Q: The target is a Mor transcription activator domain-containing protein from Desulfovibrionaceae, possibly just one domain of it: MSVWVSYPALRDLLGETAATALCTHHGGVPLYVPRTAQADSKLARIIGVACLELLCAAYAGEWITVPNARKTAPRKGDVMRLLDDGISPAQIALQLGLTERYVRQVASVYKPAPKQLSLPLL

The starting design is a 66-residue minibinder: QITEKEFDKFFEDASDLFQELKKAFLDTADDNEEALEEFEDLIERVMAIFEAIPKLMDEYLEAQRA

This is the structural model for those sequences.
Amino acid sequence: MSVWVSYPALRDLLGETAATALCTHHGGVPLYVPRTAQADSKLARIIGVACLELLCAAYAGEWITVPNARKTAPRKGDVMRLLDDGISPAQIALQLGLTERYVRQVASVYKPAPKQLSLPLL
Amino acid sequence: QITEKEFDKFFEDASDLFQELKKAFLDTADDNEEALEEFEDLIERVMAIFEAIPKLMDEYLEAQRA
């Protein structure tokens, strides 16, 4: 089993910026901490080699689980609202940080609200 | 003979794979929190297998030295 590491422990070890980045990129799934920090590793690109050295000093050779730093991620509902506003899939993808392919997939099953605004009886 | 470097490489690749799987899943999960919880549980089950591998390898290597 991986060792769960709290956000305050990460912040105290790595600083706020690196702790947030680590939780954003690896939150919610197990992360292997190598025994030796390498400057050209993916972790070094995420948190910096200095912070990776600190992480390795604390957890070398261990699997850790860090908290999910998930912010309110863009969602299908957000895409649908922008489609209702007539915004193009390309613009929606840029605005929400999604792939255009995902946005077009949502659009392909989306049925816009009827143009008829009167809803007297039906 | 498997070195410490080779273990690190193997597990770094597995860790990167878990992150890539999470990203691909989030691109497809579409606000389904139940599916996300099931995915995270599945990843924990896969990780238990990966955790067992180095312990089994260490035991095998110790038996070979005896």

What is the site like?

A: It combines strands bearing Tyr32 and Trp63 with helical residues such as His26 and loops carrying Val29, Pro30, Arg35 and Arg70. All structures and binding outcomes here are computational estimates, and none has been measured.

Q: Each round mutates the best design so far, the parent sequence. Does aspartate 8 to valine weaken binding, as my colleague thinks?

A: Yes, predicted binding falls, so the parent stays. Position 8 is in the binder's first helix, but neither version docks reliably, so contacts cannot explain the loss.

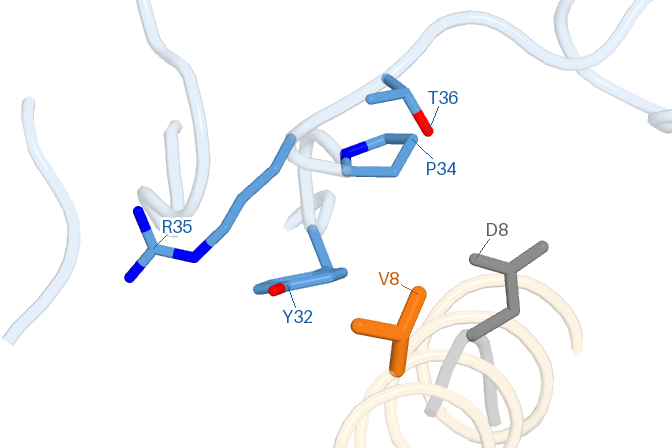
Aspartate 8 to valine, with the old side chain gray, the new one orange, and target residues Tyr32, Pro34, Arg35 and Thr36 blue. Dashes in these pictures mark polar contacts in a single prediction; only those that persist from model to model count as bonds in the text.

Q: Should I prioritize glutamate 4 to leucine, serine 15 to valine and aspartate 30 to glutamate together?

A: No, expected binding drops. Two first-helix positions turn hydrophobic and a loop acid lengthens, still without a dependable placement on the target.

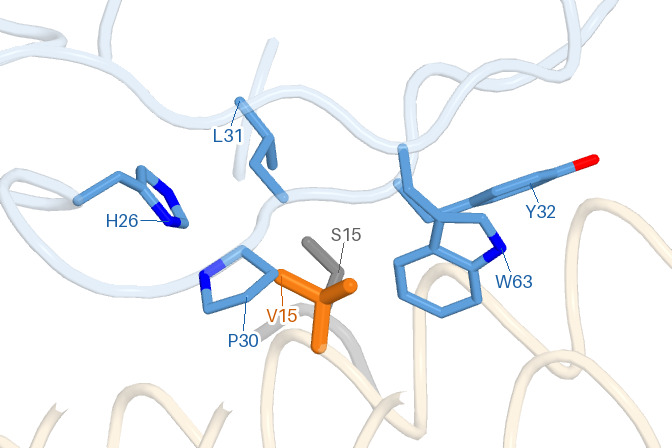
Serine 15 to valine, with target residues His26, Leu31, Tyr32 and Trp63.

Q: Would phenylalanine 11 to leucine with methionine 47 to histidine bind any differently?

A: Yes, more strongly by prediction, and this becomes the parent sequence. The binder now has a defined position: Leu11 in its first helix rests against the target's Tyr32 and Trp63, while His47 in its second meets the target's Ser2, Pro30 and Trp63. A smaller hydrophobe and a flat, polar ring may fit better around that tryptophan, though neither mutation can be credited alone.

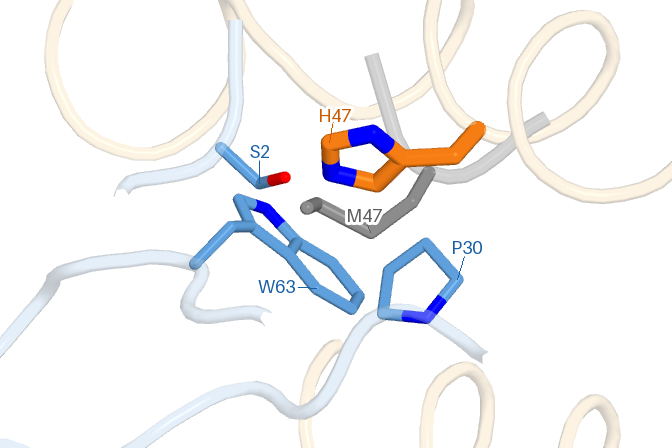
Methionine 47 to histidine, with target residues Ser2, Pro30 and Trp63.

Q: Is methionine 57 to glutamate worse than this new parent?

A: Yes, it is predicted to be worse and is dropped. The second-helix methionine lies against the target's Arg35, whereas glutamate finds no lasting partner despite its complementary charge. Arg35 also loses a hydrogen bond to the binder's Pro54 backbone and a salt bridge to its Asp58, although those losses need not be the cause.

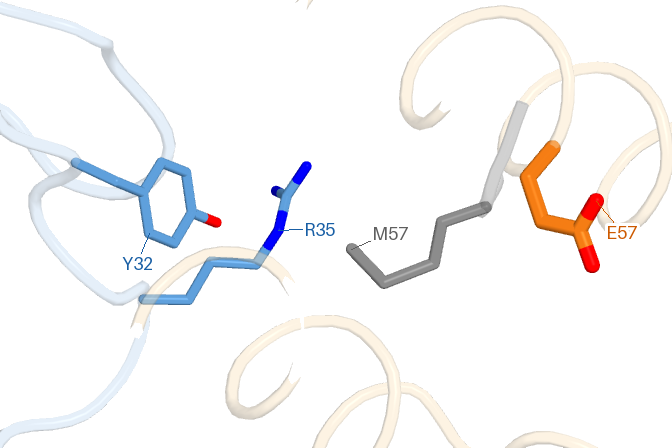
Methionine 57 to glutamate, with target residues Tyr32 and Arg35.

Q: What happens to affinity with glutamate 12 to leucine, serine 15 to methionine and glutamate 51 to aspartate?

A: Computed affinity falls sharply, and reliable docking is lost. In the parent, Glu12 touches the target's Pro34, and Glu51 hydrogen-bonds to the target's Met1 backbone. The binder's Ser15 nestles among the target's Leu31, Tyr32 and Trp63, bonding to the Tyr32 backbone. Methionine may overfill that space, or the shorter aspartate may fail to reach its partner.

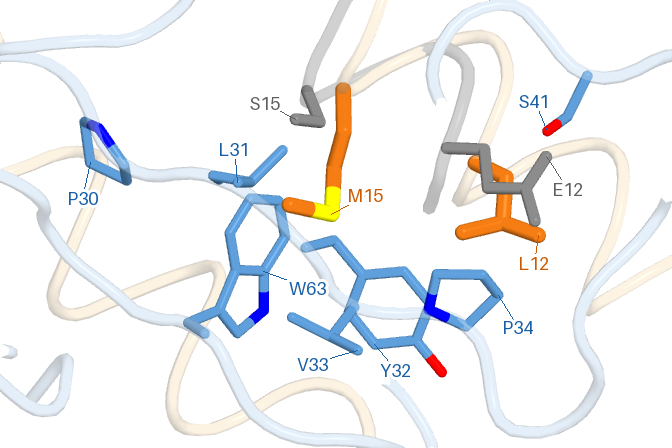
Serine 15 to methionine and glutamate 12 to leucine, with target residues Leu31, Tyr32, Pro34 and Trp63.

Q: My colleague expects poorer binding from leucine 26 to lysine. Is that so?

A: No, predicted binding is comparable, and the parent stays. This first-helix leucine only grazes the target's Arg70, and lysine holds no contact. A few second-helix contacts also disappear without evident cost.

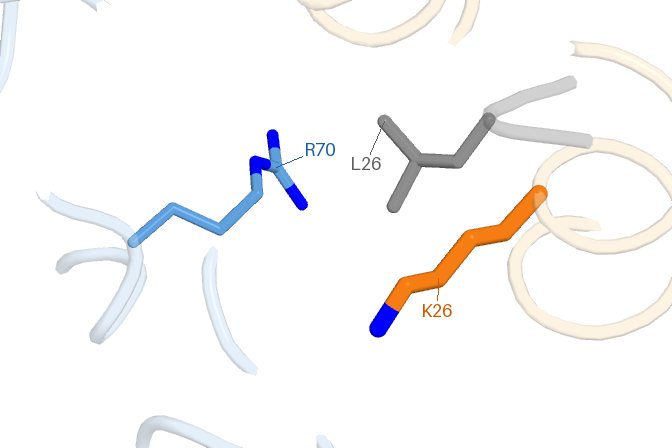
Leucine 26 to lysine, with target residue Arg70.

Q: Does aspartate 31 to tryptophan deserve priority?

A: Not particularly; modelled binding is unchanged, so it is not kept. Neither side chain engages the target steadily from this loop. The binder shifts, and its Pro54, Met57 and Asp58 all let go of the target's Arg35. Losing those contacts therefore seems insufficient to explain the earlier setback with glutamate at 57.

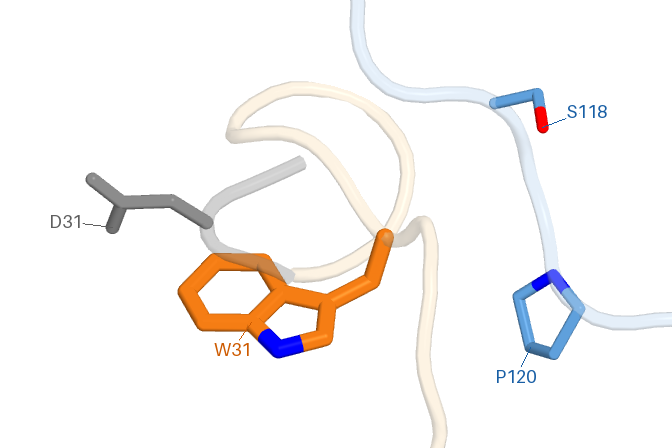
Aspartate 31 to tryptophan, with target residues Ser118 and Pro120.

Q: Would phenylalanine 18 to valine, leucine 36 to tryptophan and histidine 47 to arginine alter binding?

A: Yes, it is predicted to be far weaker, with no trustworthy placement. The parent's Phe18 covers the target's Val29, Pro30 and Trp63, sharing the latter two with the binder's His47, while its Leu36 merely brushes the target's Arg70. Valine may leave that hydrophobic patch underfilled, and a long, charged arginine may suit it poorly, but the three effects cannot be separated.

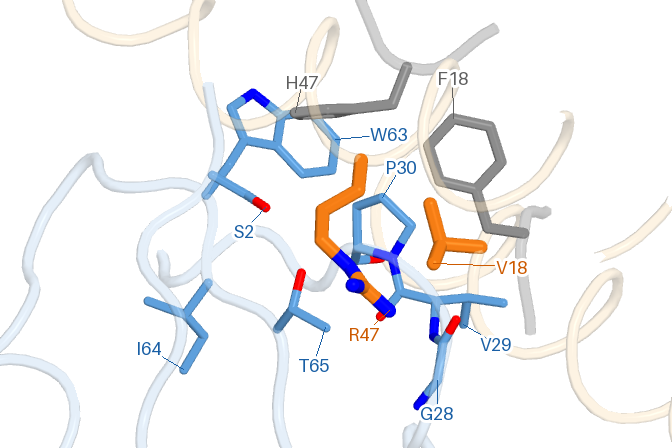
Histidine 47 to arginine and phenylalanine 18 to valine, with target residues Ser2, Val29, Pro30 and Trp63.

Q: Is aspartate 8 to lysine worse than the parent sequence?

A: Yes, far worse in the predictions, and the binder no longer settles convincingly. Its Asp8 hydrogen-bonds to the target's Tyr32 and Arg35 backbone while lying against Pro34. Lysine cannot accept hydrogen bonds through its side chain and brings positive charge near that arginine. Since valine also loses here, a short hydrogen-bond acceptor seems to be what matters.

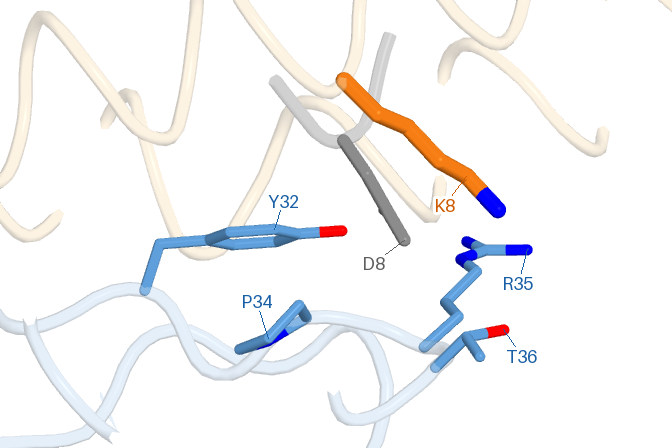
Aspartate 8 to lysine, with target residues Tyr32, Pro34, Arg35 and Thr36.

Q: How does affinity respond to glutamate 34 to arginine?

A: Predicted affinity holds steady, and the parent remains. This second-helix glutamate forms a salt bridge with the target's Arg101 and touches its Tyr102; arginine keeps neither contact. That pairing, outside the main site, apparently contributes little.

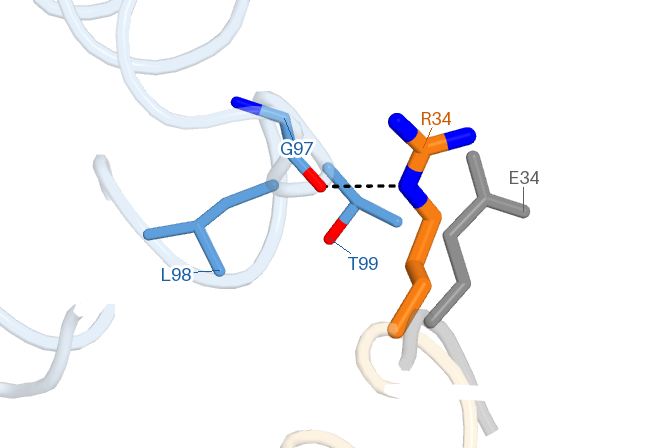
Glutamate 34 to arginine, with target residues Gly97, Leu98 and Thr99.

Q: Is my colleague correct that phenylalanine 50 to tyrosine binds more poorly?

A: No, computed binding is similar, so phenylalanine stays. Both rings lean on the target's Trp63 from the second helix. The variant adds a hydrogen bond from its own backbone to that tryptophan, with no apparent benefit.

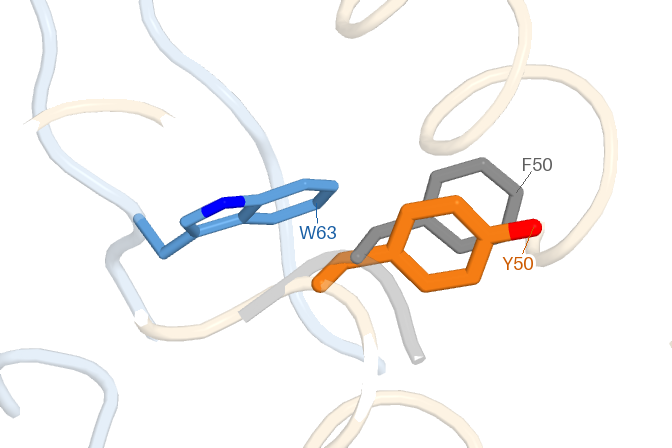
Phenylalanine 50 to tyrosine, with target residue Trp63.

Q: Should I favor serine 15 to isoleucine, glutamate 40 to threonine and histidine 47 to phenylalanine?

A: No, expected binding falls steeply, and the docking becomes uncertain. The parent's Ser15 bonds to the target's Tyr32 backbone, and its Glu40 to the target's Asn68. Isoleucine lacks the hydroxyl, threonine has less reach, and phenylalanine removes histidine's polar nitrogens beside the target's Ser2 and Trp63. Each set replacing Ser15 so far loses, suggesting that it matters, though none isolates it.

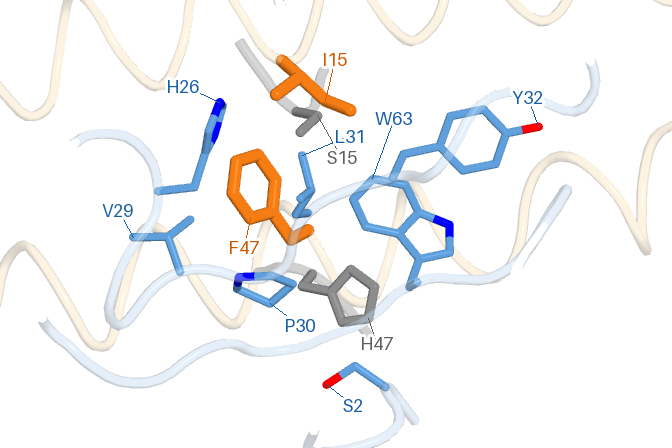
Histidine 47 to phenylalanine and serine 15 to isoleucine, with target residues Ser2, Pro30, Tyr32 and Trp63.

Q: Would glutamate 12 to leucine with glutamate 37 to alanine make a difference?

A: Essentially none to predicted binding, and neither is retained. Leucine touches the target's Pro34 as glutamate does, and alanine gives up only a glancing contact with the target's Lys76. Leucine at 12 thus looks tolerable, pointing to methionine at 15 or aspartate at 51 in the earlier sharp loss.

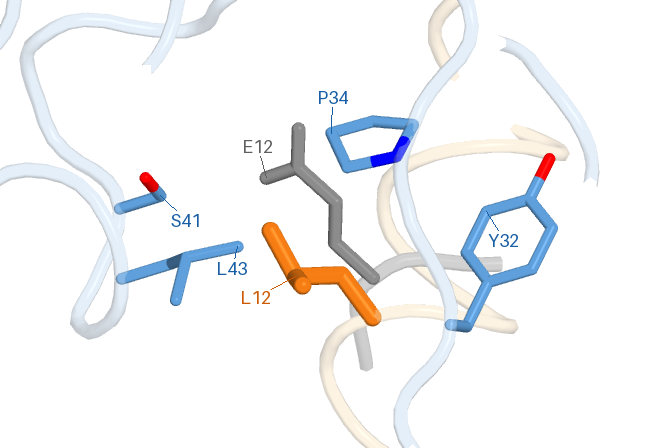
Glutamate 12 to leucine, with target residues Tyr32, Pro34 and Ser41.

Q: Is proline 54 to glutamine worse at binding?

A: No, it is predicted to be better and becomes the parent sequence. Proline offers a backbone hydrogen bond to the target's Arg35; glutamine instead bonds to the target's Gly61 backbone and Trp63. Its amide can both donate and accept, and removing proline may also regularize the second helix. The gain comes despite the binder's Phe50 and Met57 losing their packing contacts.

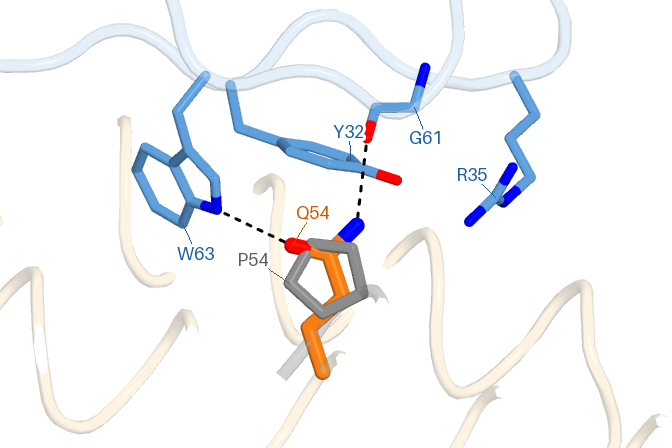
Proline 54 to glutamine, with target residues Arg35, Gly61 and Trp63.

Q: What do aspartate 16 to arginine, glutamate 20 to arginine and histidine 47 to glycine do to affinity?

A: Modelled affinity falls, so they are discarded. The binder's Arg16 still touches the target's Lys42, but position 20 loses its salt bridge to that lysine. Glycine barely reaches the target's Pro30, where histidine also meets Met1, Ser2 and Trp63. The binder shifts and gains contacts elsewhere, which charge repulsion or the missing ring may outweigh.

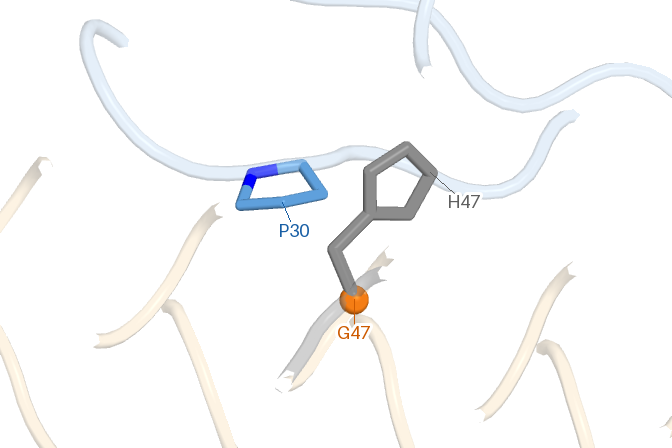
Histidine 47 to glycine, with target residue Pro30.

Q: My colleague suspects that lysine 22 to tyrosine weakens binding. Does it?

A: No, predicted binding strengthens, making this the parent sequence. The first-helix lysine bonds to the target's Gly27 backbone and touches its Val29. Tyrosine keeps Val29, lies against Arg70 and hydrogen-bonds to Asn68; a neutral ring plausibly suits that arginine better than another positive charge. The binder's Gln19 also gains bonds to the target's Pro30 backbone and Arg70, while the binder's Phe18 and Ile43 lose some packing.

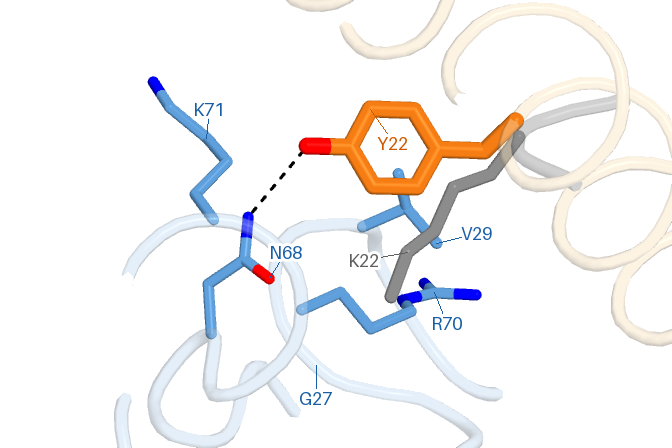
Lysine 22 to tyrosine, with target residues Gly27, Val29, Asn68 and Arg70.

Q: Should I prioritize lysine 5 to arginine, glutamine 19 to serine and aspartate 27 to asparagine?

A: Yes, expected binding rises, and all three first-helix mutations carry forward. Arginine hydrogen-bonds to the target's Gln38, where lysine has no stable partner. Serine keeps glutamine's contacts with the target's His26 and Arg70 but bonds to the backbone of His25 instead of Pro30. Position 27 stays unengaged. The binder's Glu4, Asp8 and Ser15 gain contacts with the target's Arg35, Thr36 and His26 respectively, suggesting a better-seated helix, though no single mutation can claim the gain.

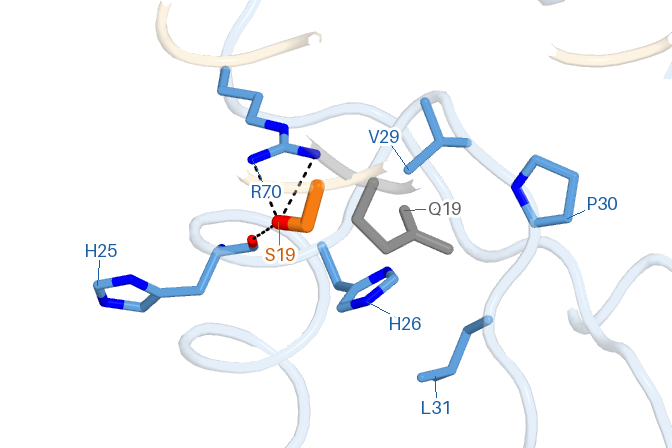
Glutamine 19 to serine, with target residues His25, His26, Pro30 and Arg70.

Q: Which design is best overall?

A: This one, with a confidently modelled interface and far better predicted binding than the start. It carries the new Arg5, Leu11, Ser19, Tyr22, Asn27, His47 and Gln54: QITEREFDKFLEDASDLFSELYKAFLNTADDNEEALEEFEDLIERVHAIFEAIQKLMDEYLEAQRA

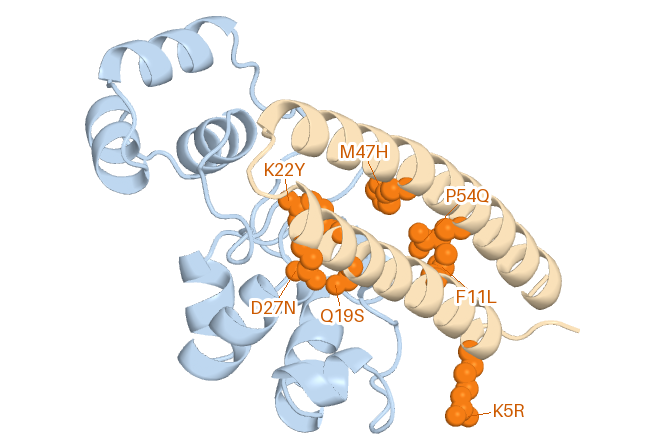
The final complex, with the target pale blue, the binder pale orange and side chains that differ from the start as orange spheres.

Q: What does this target want from a binder?

A: The predictions favor two helices that surround its Trp63 and hydrogen-bond to its exposed backbone. On the binder's first helix, that means a short acid at 8 for the target's Tyr32 and Arg35, hydrophobes at 11 and 18 against Trp63, small hydroxyl side chains at 15 and 19 near His26, and tyrosine at 22 for Val29, Asn68 and Arg70. On the second, they favor histidine at 47 against Pro30 and Trp63, glutamate at 51 for Met1, and glutamine at 54 for Gly61 and Trp63. Single mutations support the choices at 8, 22 and 54; the others rest on grouped mutations and contacts.

The predictions discourage valine or lysine at binder position 8 and glutamate at 57. Less certainly, they argue against hydrophobic bulk at 15, shrinking Phe18, replacing His47, or facing the target's Lys42 with arginines. The mutations tried at binder positions 12, 26, 31, 34, 37 and 50 appear tolerated but offer no predicted gain.